# Nanobody mutants against a Nitrospira tetratricopeptide repeat protein

The nanobody covered a mostly helical surface of its target, a tetratricopeptide repeat protein from Nitrospira. There, a stretch of hydrophobic side chains lay beside a group of acidic ones.

Target sequence: MSVGSTGESVRPSPLPKEDWLVRLARLQALLTACPSDLLSRCELAALLETMDMYEEALIHWKVVIDLDANHLNAREGVVRCHQKTGLYPRSAG

Starting nanobody (VHH): QVQLVETGGGLVQPGGSLRLSCAASGFTFSSSNMGWARQVPGKGLEWVSYISYSGRTRYQDSVKGRFTISRDNAKSTVYLQMNSLKPEDTAVYYCATLQRTPGGLLLRISWGQGTQVTVSS

Co-folded model of the target and the binder:
Amino acid sequence: MSVGSTGESVRPSPLPKEDWLVRLARLQALLTACPSDLLSRCELAALLETMDMYEEALIHWKVVIDLDANHLNAREGVVRCHQKTGLYPRSAG
Amino acid sequence: QVQLVETGGGLVQPGGSLRLSCAASGFTFSSSNMGWARQVPGKGLEWVSYISYSGRTRYQDSVKGRFTISRDNAKSTVYLQMNSLKPEDTAVYYCATLQRTPGGLLLRISWGQGTQVTVSS
């Protein structure tokens, strides 16, 4: 299922040694201070994807699209996250 | 209210094995993403392993091949099987789940109380 171990171009590098908990906390603090920060929101969505949290990542990619409808990376993020969440396009929750 | 209770910690020799369990209550476990983090002496909290509601798993590089996370939705329990333990695995291990903040898009991590794992010859 995961493509993270199949090639170096897909696998995010852990080499900066920043723990994903630290990255999550930092990005969320930036977004609390500035909810329209598209760069930080894209980084948060990408981080969530690397942890296979596709439903959560999708929420943030959609926020990016709400703020910039032509944002290519966010449109691609929505497609990836829908593919990963399967035949039920919304979680039942 | 979210409650996470870890068990299974203890003292073990290098190369040994332990299995941690985390009993969860106060939320819909079967639709929740779960994980383990650890507090290594003298260092900050670091993630160890993660399992999504659909069963997808991730591991910190230092534990890949040695640790296995799993879940049993019928028992609302997540497990961490730790094999080939090393002294550097010595830490307090915390079970975690991510919860969305009220009305927000951001996440809050809910933690258990932790269980001590000590790997010493």

Residues are numbered sequentially along each chain, not by an antibody scheme, and all mutations were in the binder. Every structure and binding outcome here was computed rather than measured.

At the start, binder framework residues W47 and W111 lay against target L21. CDR1 hydrogen-bonded to target E56, CDR2 covered target T50 to E55, and CDR3 reached across target W20, Q28, M53, I59 and H60.

Mutant 1. S52R+L105A+L107Y+I109V was a weaker predicted binder than the starting design. Binder L105 and L107 had touched target I59 and M53 and made backbone hydrogen bonds to H60 and Q28. The mutant could not be placed reliably, so its contacts offered no explanation.

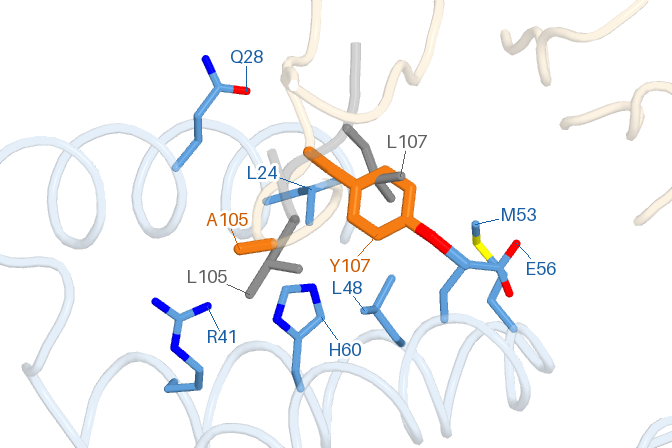
L107Y and L105A near target Q28, M53 and H60, with old side chains gray, new ones orange and target residues blue. Throughout, dashed lines are the polar contacts of just the one model drawn; the description keeps to bonds found in a majority of the models.

Mutant 2. With L98G+I109P in place, predicted binding was far weaker than for the starting design. Glycine removed a CDR3 side chain that had rested on target W20 and M53, and both mutations may have disturbed the loop's backbone. No dependable pose emerged.

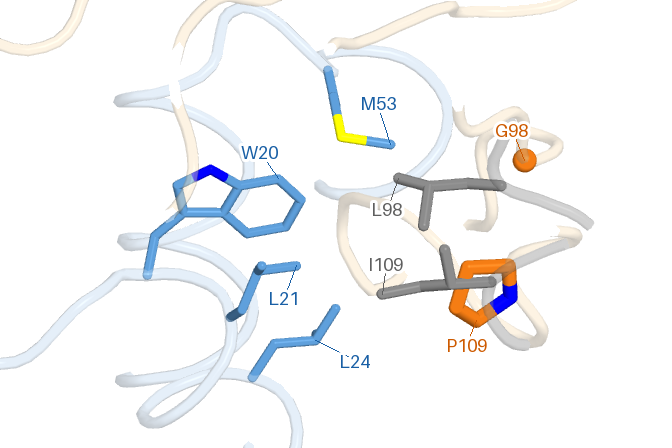
I109P and L98G, laid onto the earlier pose, near target W20, L21, L24 and M53.

Mutant 3. Given Y53H+R56Y+L98Q+L107F, predicted binding dropped sharply. The mutations replaced the tyrosine bonded to target E55, the arginine beside target D52 and the leucines on target M53. The pose was too uncertain to single out a cause.

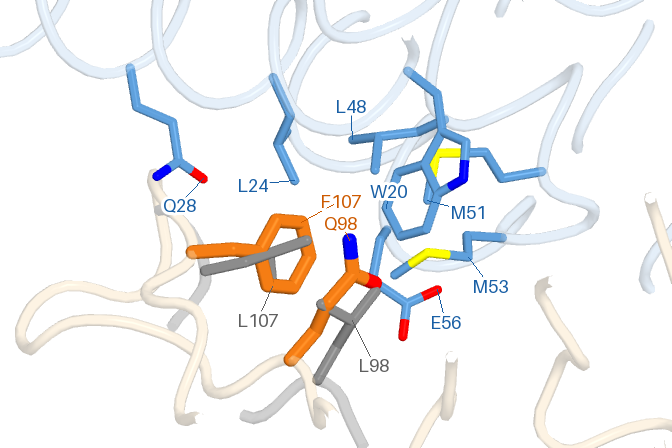
L107F and L98Q near target W20, L24, Q28 and M53.

Mutant 4. Against the starting design, N33F+S54L won by a wide margin on predicted binding, and both mutations were kept. In CDR1, F33 gave up the asparagine's hydrogen bond to target E56 and settled against W20, M51 and M53. In CDR2, L54 reached target D52 and Y88, where serine had made no lasting contact. Burying more hydrophobic surface probably helped, though neither mutation was tested alone.

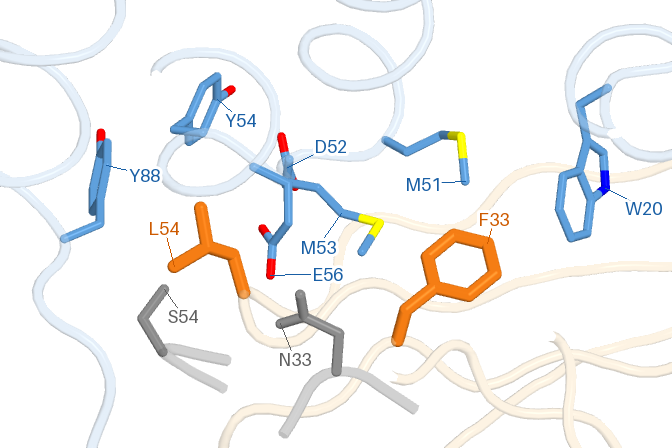
N33F and S54L near target W20, M51, D52, M53 and Y88.

Mutant 5. The binding prediction for L98W was a large loss relative to mutant 4, now the best design so far. Leucine had touched target W20, L24 and M53. Tryptophan lost L24, and CDR1 and CDR2 contacts also slipped, suggesting that the ring fitted this space poorly.

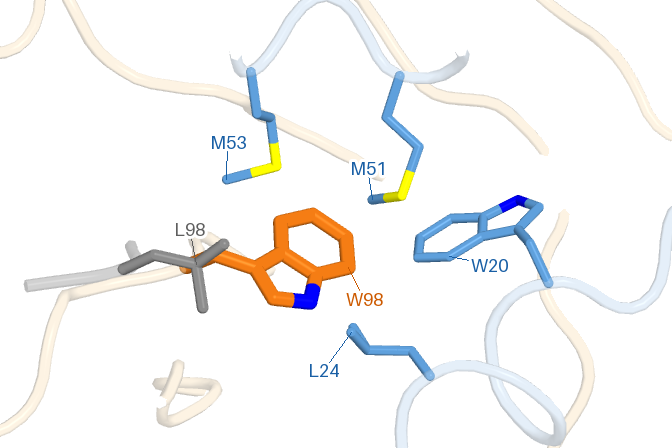
L98W near target W20, L24, M51 and M53.

Mutant 6. Y53T+R56Y was a weaker predicted binder than the best design so far. Threonine only grazed target D52 and lost the tyrosine's hydrogen bond to the target Y88 backbone, while Y56 could not keep the salt bridge to D52. Binder R58 formed that bridge instead, apparently without making up the difference.

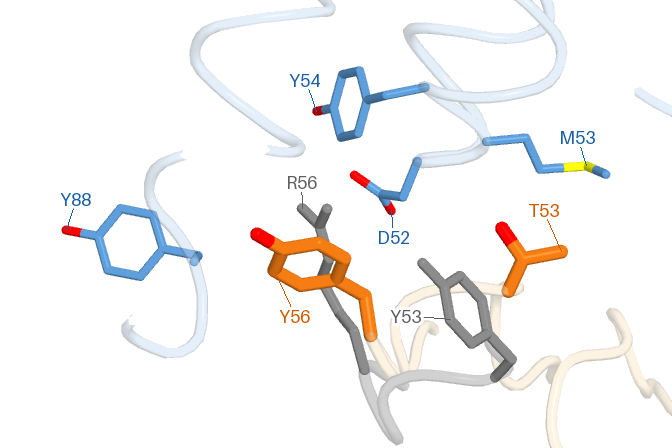
R56Y and Y53T near target D52, Y54 and Y88, with the old binder laid onto the new pose.

Mutant 7. With R100I in place, predicted binding was weaker than for mutant 4. This CDR3 arginine had formed salt bridges with target E55 and E56. Isoleucine still touched E56 but left the acids without that partner, a likely reason for the loss.

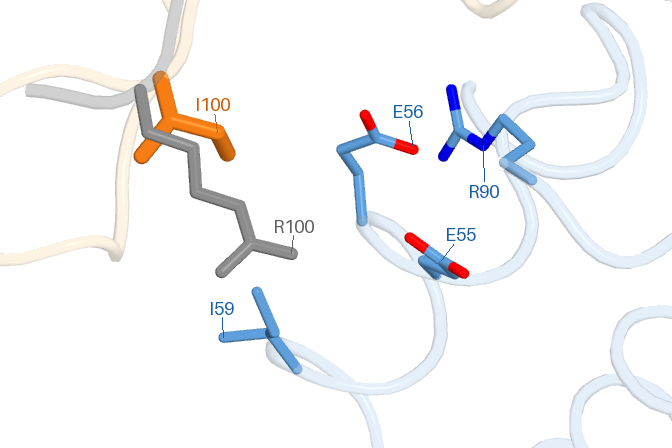
R100I near target E55, E56, I59 and R90.

Mutant 8. Predicted binding dropped with R100K. Lysine kept the positive charge and touched target E56, yet formed neither salt bridge. Arginine's longer reach and broader charged group seemed to matter from this position.

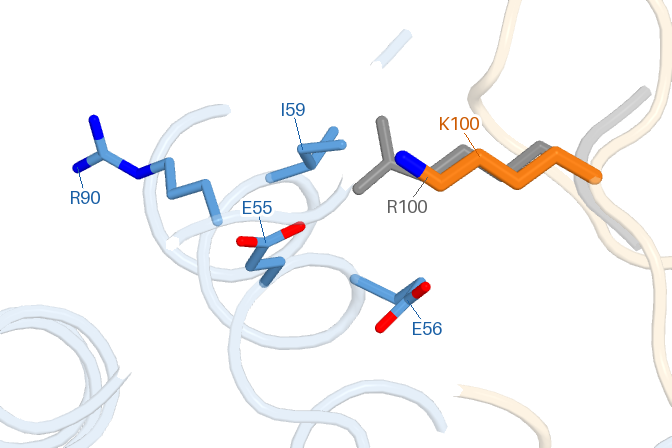
R100K near target E55, E56, I59 and R90.

Mutant 9. R100Y lost to the best design so far on predicted binding. Tyrosine also lay against target E56 without the salt bridges. Like isoleucine and lysine, it removed a possible repulsion from target R90, which apparently did not compensate.

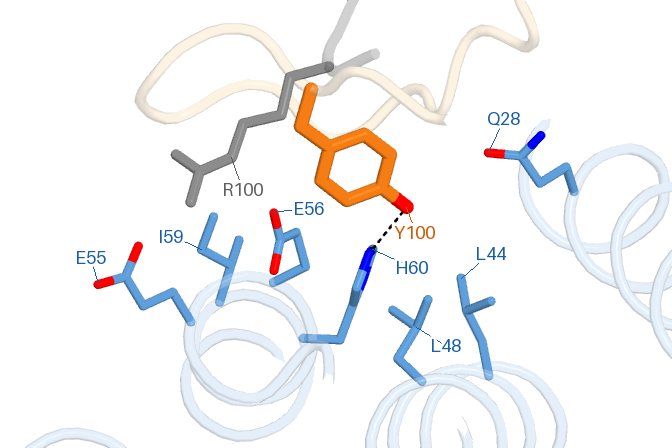
R100Y near target E55, E56, I59 and H60.

Mutant 10. The binding prediction for Y53F+G104R+L105I+L106I was a loss. F53 spread over target Y54, L87, Y88 and P89 but lacked the hydroxyl for bonding to the Y88 backbone. Binder I105 touched target I59 and H60 without the earlier hydrogen bond, I106 stayed on Q28, and R104 found no stable partner. The lost hydrogen bonds may have outweighed the added packing.

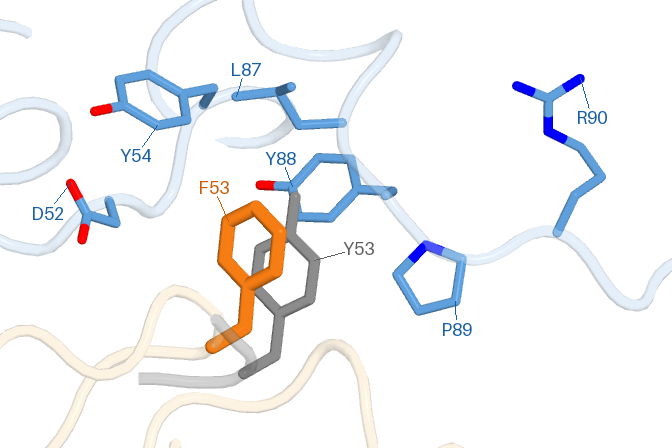
Y53F near target D52, Y54, L87, Y88 and P89.

Mutant 11. L106F was a stronger predicted binder than mutant 4 and became the best design so far. Leucine had reached only target Q28, whereas phenylalanine also met L31, L44 and H60. The larger ring probably filled a partly hydrophobic site that leucine had left open.

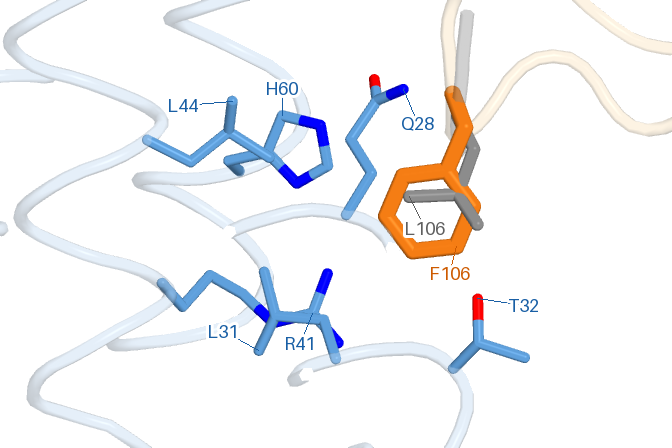
L106F near target Q28, L31, L44 and H60.

Mutant 12. With S52H+L105T+F106H+L107H in place, predicted binding was far weaker than for mutant 11. The binder shifted, and H52 bonded to target E55 instead of D52. In CDR3, T105 bonded to target R41 instead of H60, H106 kept only L31 of the ring's partners, and H107 left M53 to bond with E56 and H60. The new polar contacts seemed a poor substitute for hydrophobic packing.

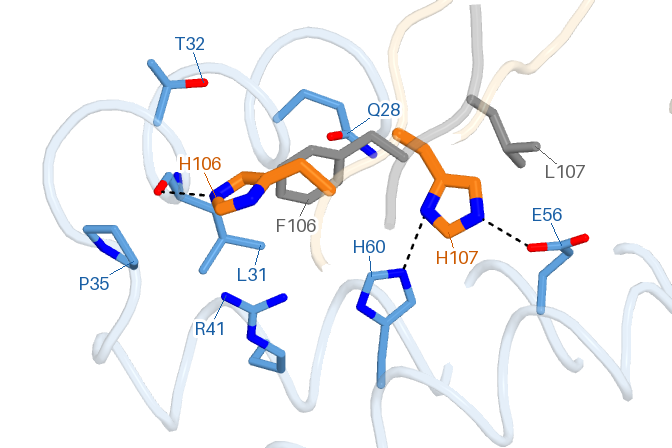
F106H and L107H near target Q28, L31, E56 and H60.

Mutant 13. Given L54E+F106L, predicted binding fell steeply. Restoring leucine at binder position 106 gave up target L31, L44 and H60. E54 lost target D52 and Y88, and the pose moved. The fall exceeded the earlier gain from L106F, hinting that an acid near D52 added its own cost.

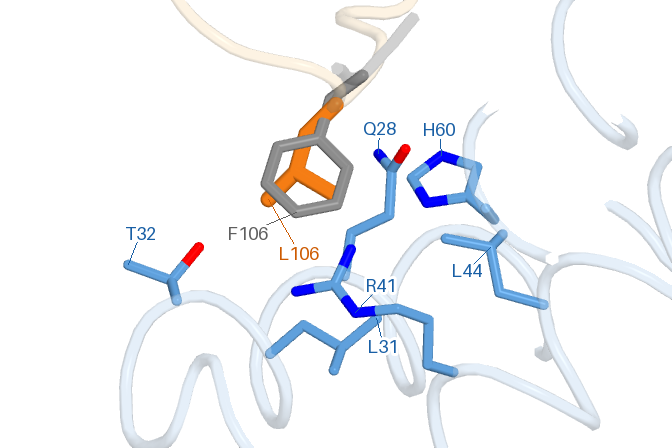
F106L near target Q28, L31, L44 and H60.

Mutant 14. Against the best design so far, F33V+R56S lost on predicted binding. Valine held target M53 but no longer reached W20 or M51, and serine reduced the salt bridge with target D52 to a hydrogen bond. Either could have been responsible.

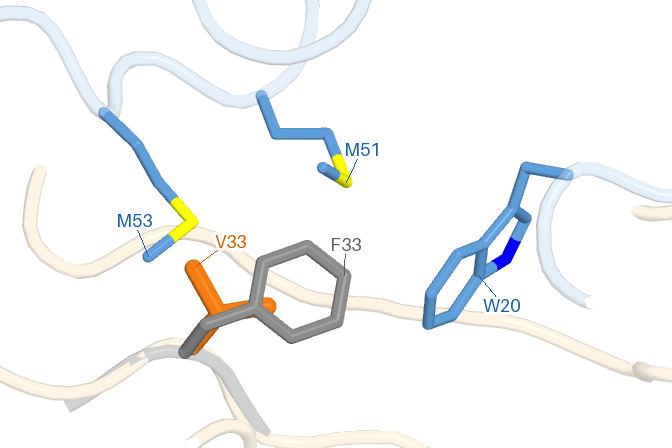
F33V near target W20, M51 and M53.

Mutant 15. The binding prediction for L107I+I109M was a large loss. I107 kept target Q28 and M53 and added L24 and E56, while M109 added target W20 to L21. These local contacts did not explain the result, although CDR2 lost its hold on target Y88.

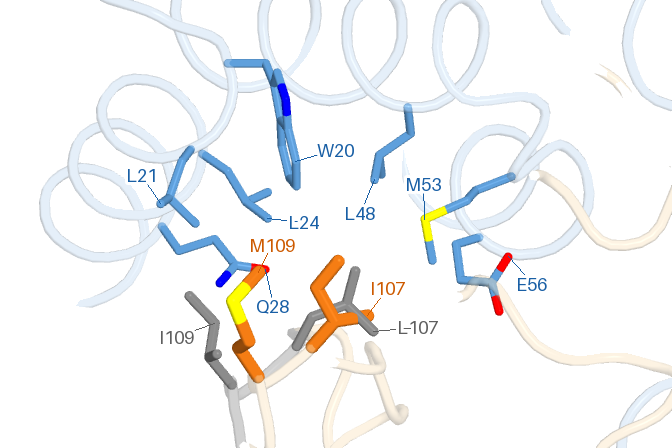
L107I and I109M near target W20, L21, L24, Q28 and M53.

Mutant 16. L107S was a far weaker predicted binder than mutant 11. Serine kept neither the contact with target M53 nor the backbone hydrogen bond to Q28. The binder shifted, and its S52 came away from target D52, suggesting that L107 had anchored the pose.

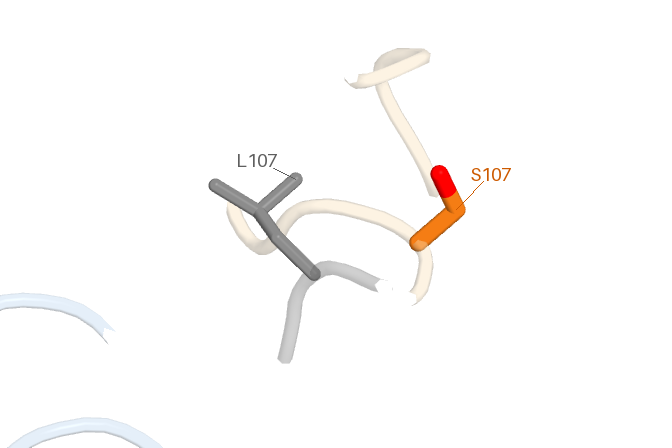
L107S, with the old binder laid onto the new pose and no target residue close enough to draw.

Mutant 17. With Y53H+L98Y+L105W+L107Y in place, predicted binding was far weaker than for the best design so far. Large aromatics replaced CDR3 leucines, including those on target M53, and CDR2 lost the tyrosine bonded to target Y88. Crowding was plausible, but there was no trustworthy pose to confirm it.

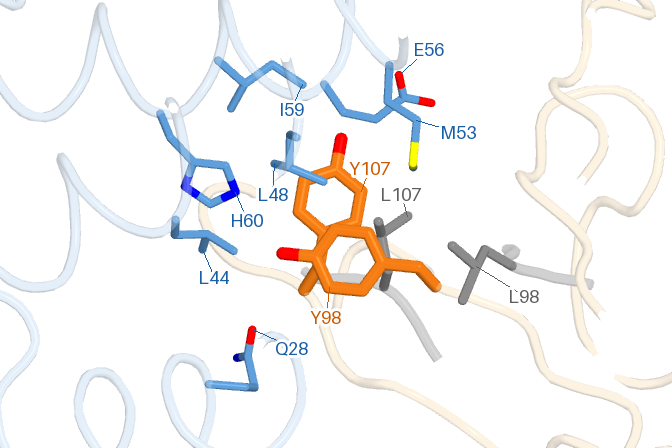
L98Y and L107Y near target Q28, L48, M53 and E56.

Mutant 18. Given Y53K+T101P+G104S+R108E, predicted binding rose above that of mutant 11, and all four mutations were kept. K53 gave up the hydrogen bond to target Y88 but still touched that residue, and it took over the salt bridges to E55 and E56 from binder R100, which now lay against target I59. P101, S104 and E108 made no lasting target contact. The lysine was the most visible change, but the others could have helped through loop shape or charge.

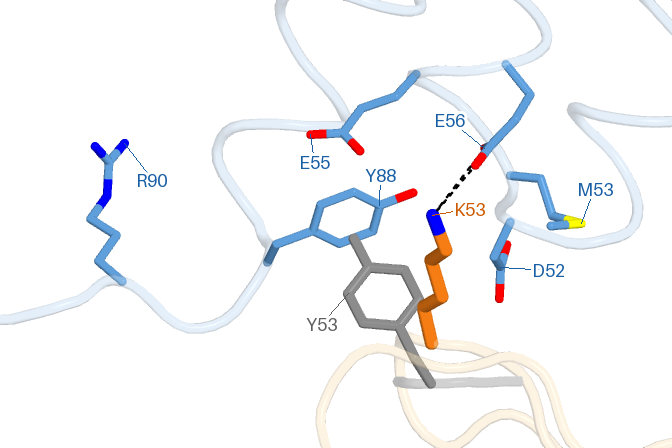
Y53K near target D52, E55, E56 and Y88.

Mutant 18 was the best design overall, with a confidently modelled interface and far stronger predicted binding than the start. It carried N33F+Y53K+S54L+T101P+G104S+L106F+R108E.

Final sequence: QVQLVETGGGLVQPGGSLRLSCAASGFTFSSSFMGWARQVPGKGLEWVSYISKLGRTRYQDSVKGRFTISRDNAKSTVYLQMNSLKPEDTAVYYCATLQRPPGSLFLEISWGQGTQVTVSS

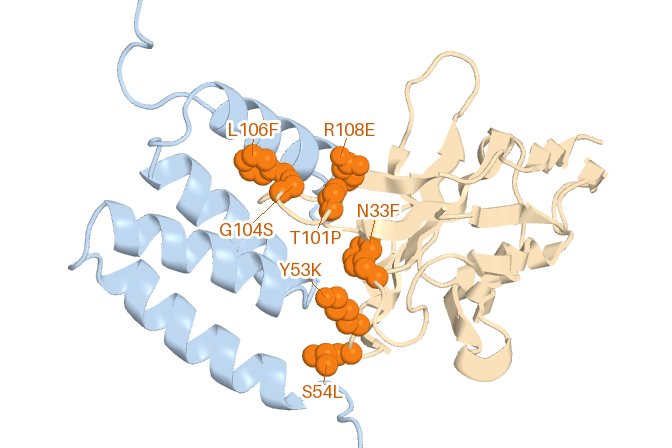
The final complex, with the target pale blue, the binder pale orange and side chains that differ from the start as orange spheres.

The predictions favored well-fitted hydrophobic side chains over the target's W20, L24, M51 and M53: phenylalanine at binder position 33 and leucines at 98 and 107, supported by W47 and Y50. Phenylalanine at binder position 106 suited target Q28, L31, L44 and H60, and leucine at 54 suited target D52, L87 and Y88. The better designs also kept backbone hydrogen bonds from binder L105 and L107 to target H60 and Q28.

At the acidic edge, the predictions favored positive side chains placed to form salt bridges: binder R56 for target D52, and R100 or K53 for target E55 and E56. They disfavored tryptophan at binder position 98, serine at 107, and replacing R100 while it held those bridges. Less certainly, since these mutations came in combinations, they argued against any other replacement of L98 or L107 that was tried, a smaller residue at 33 and an acid at 54.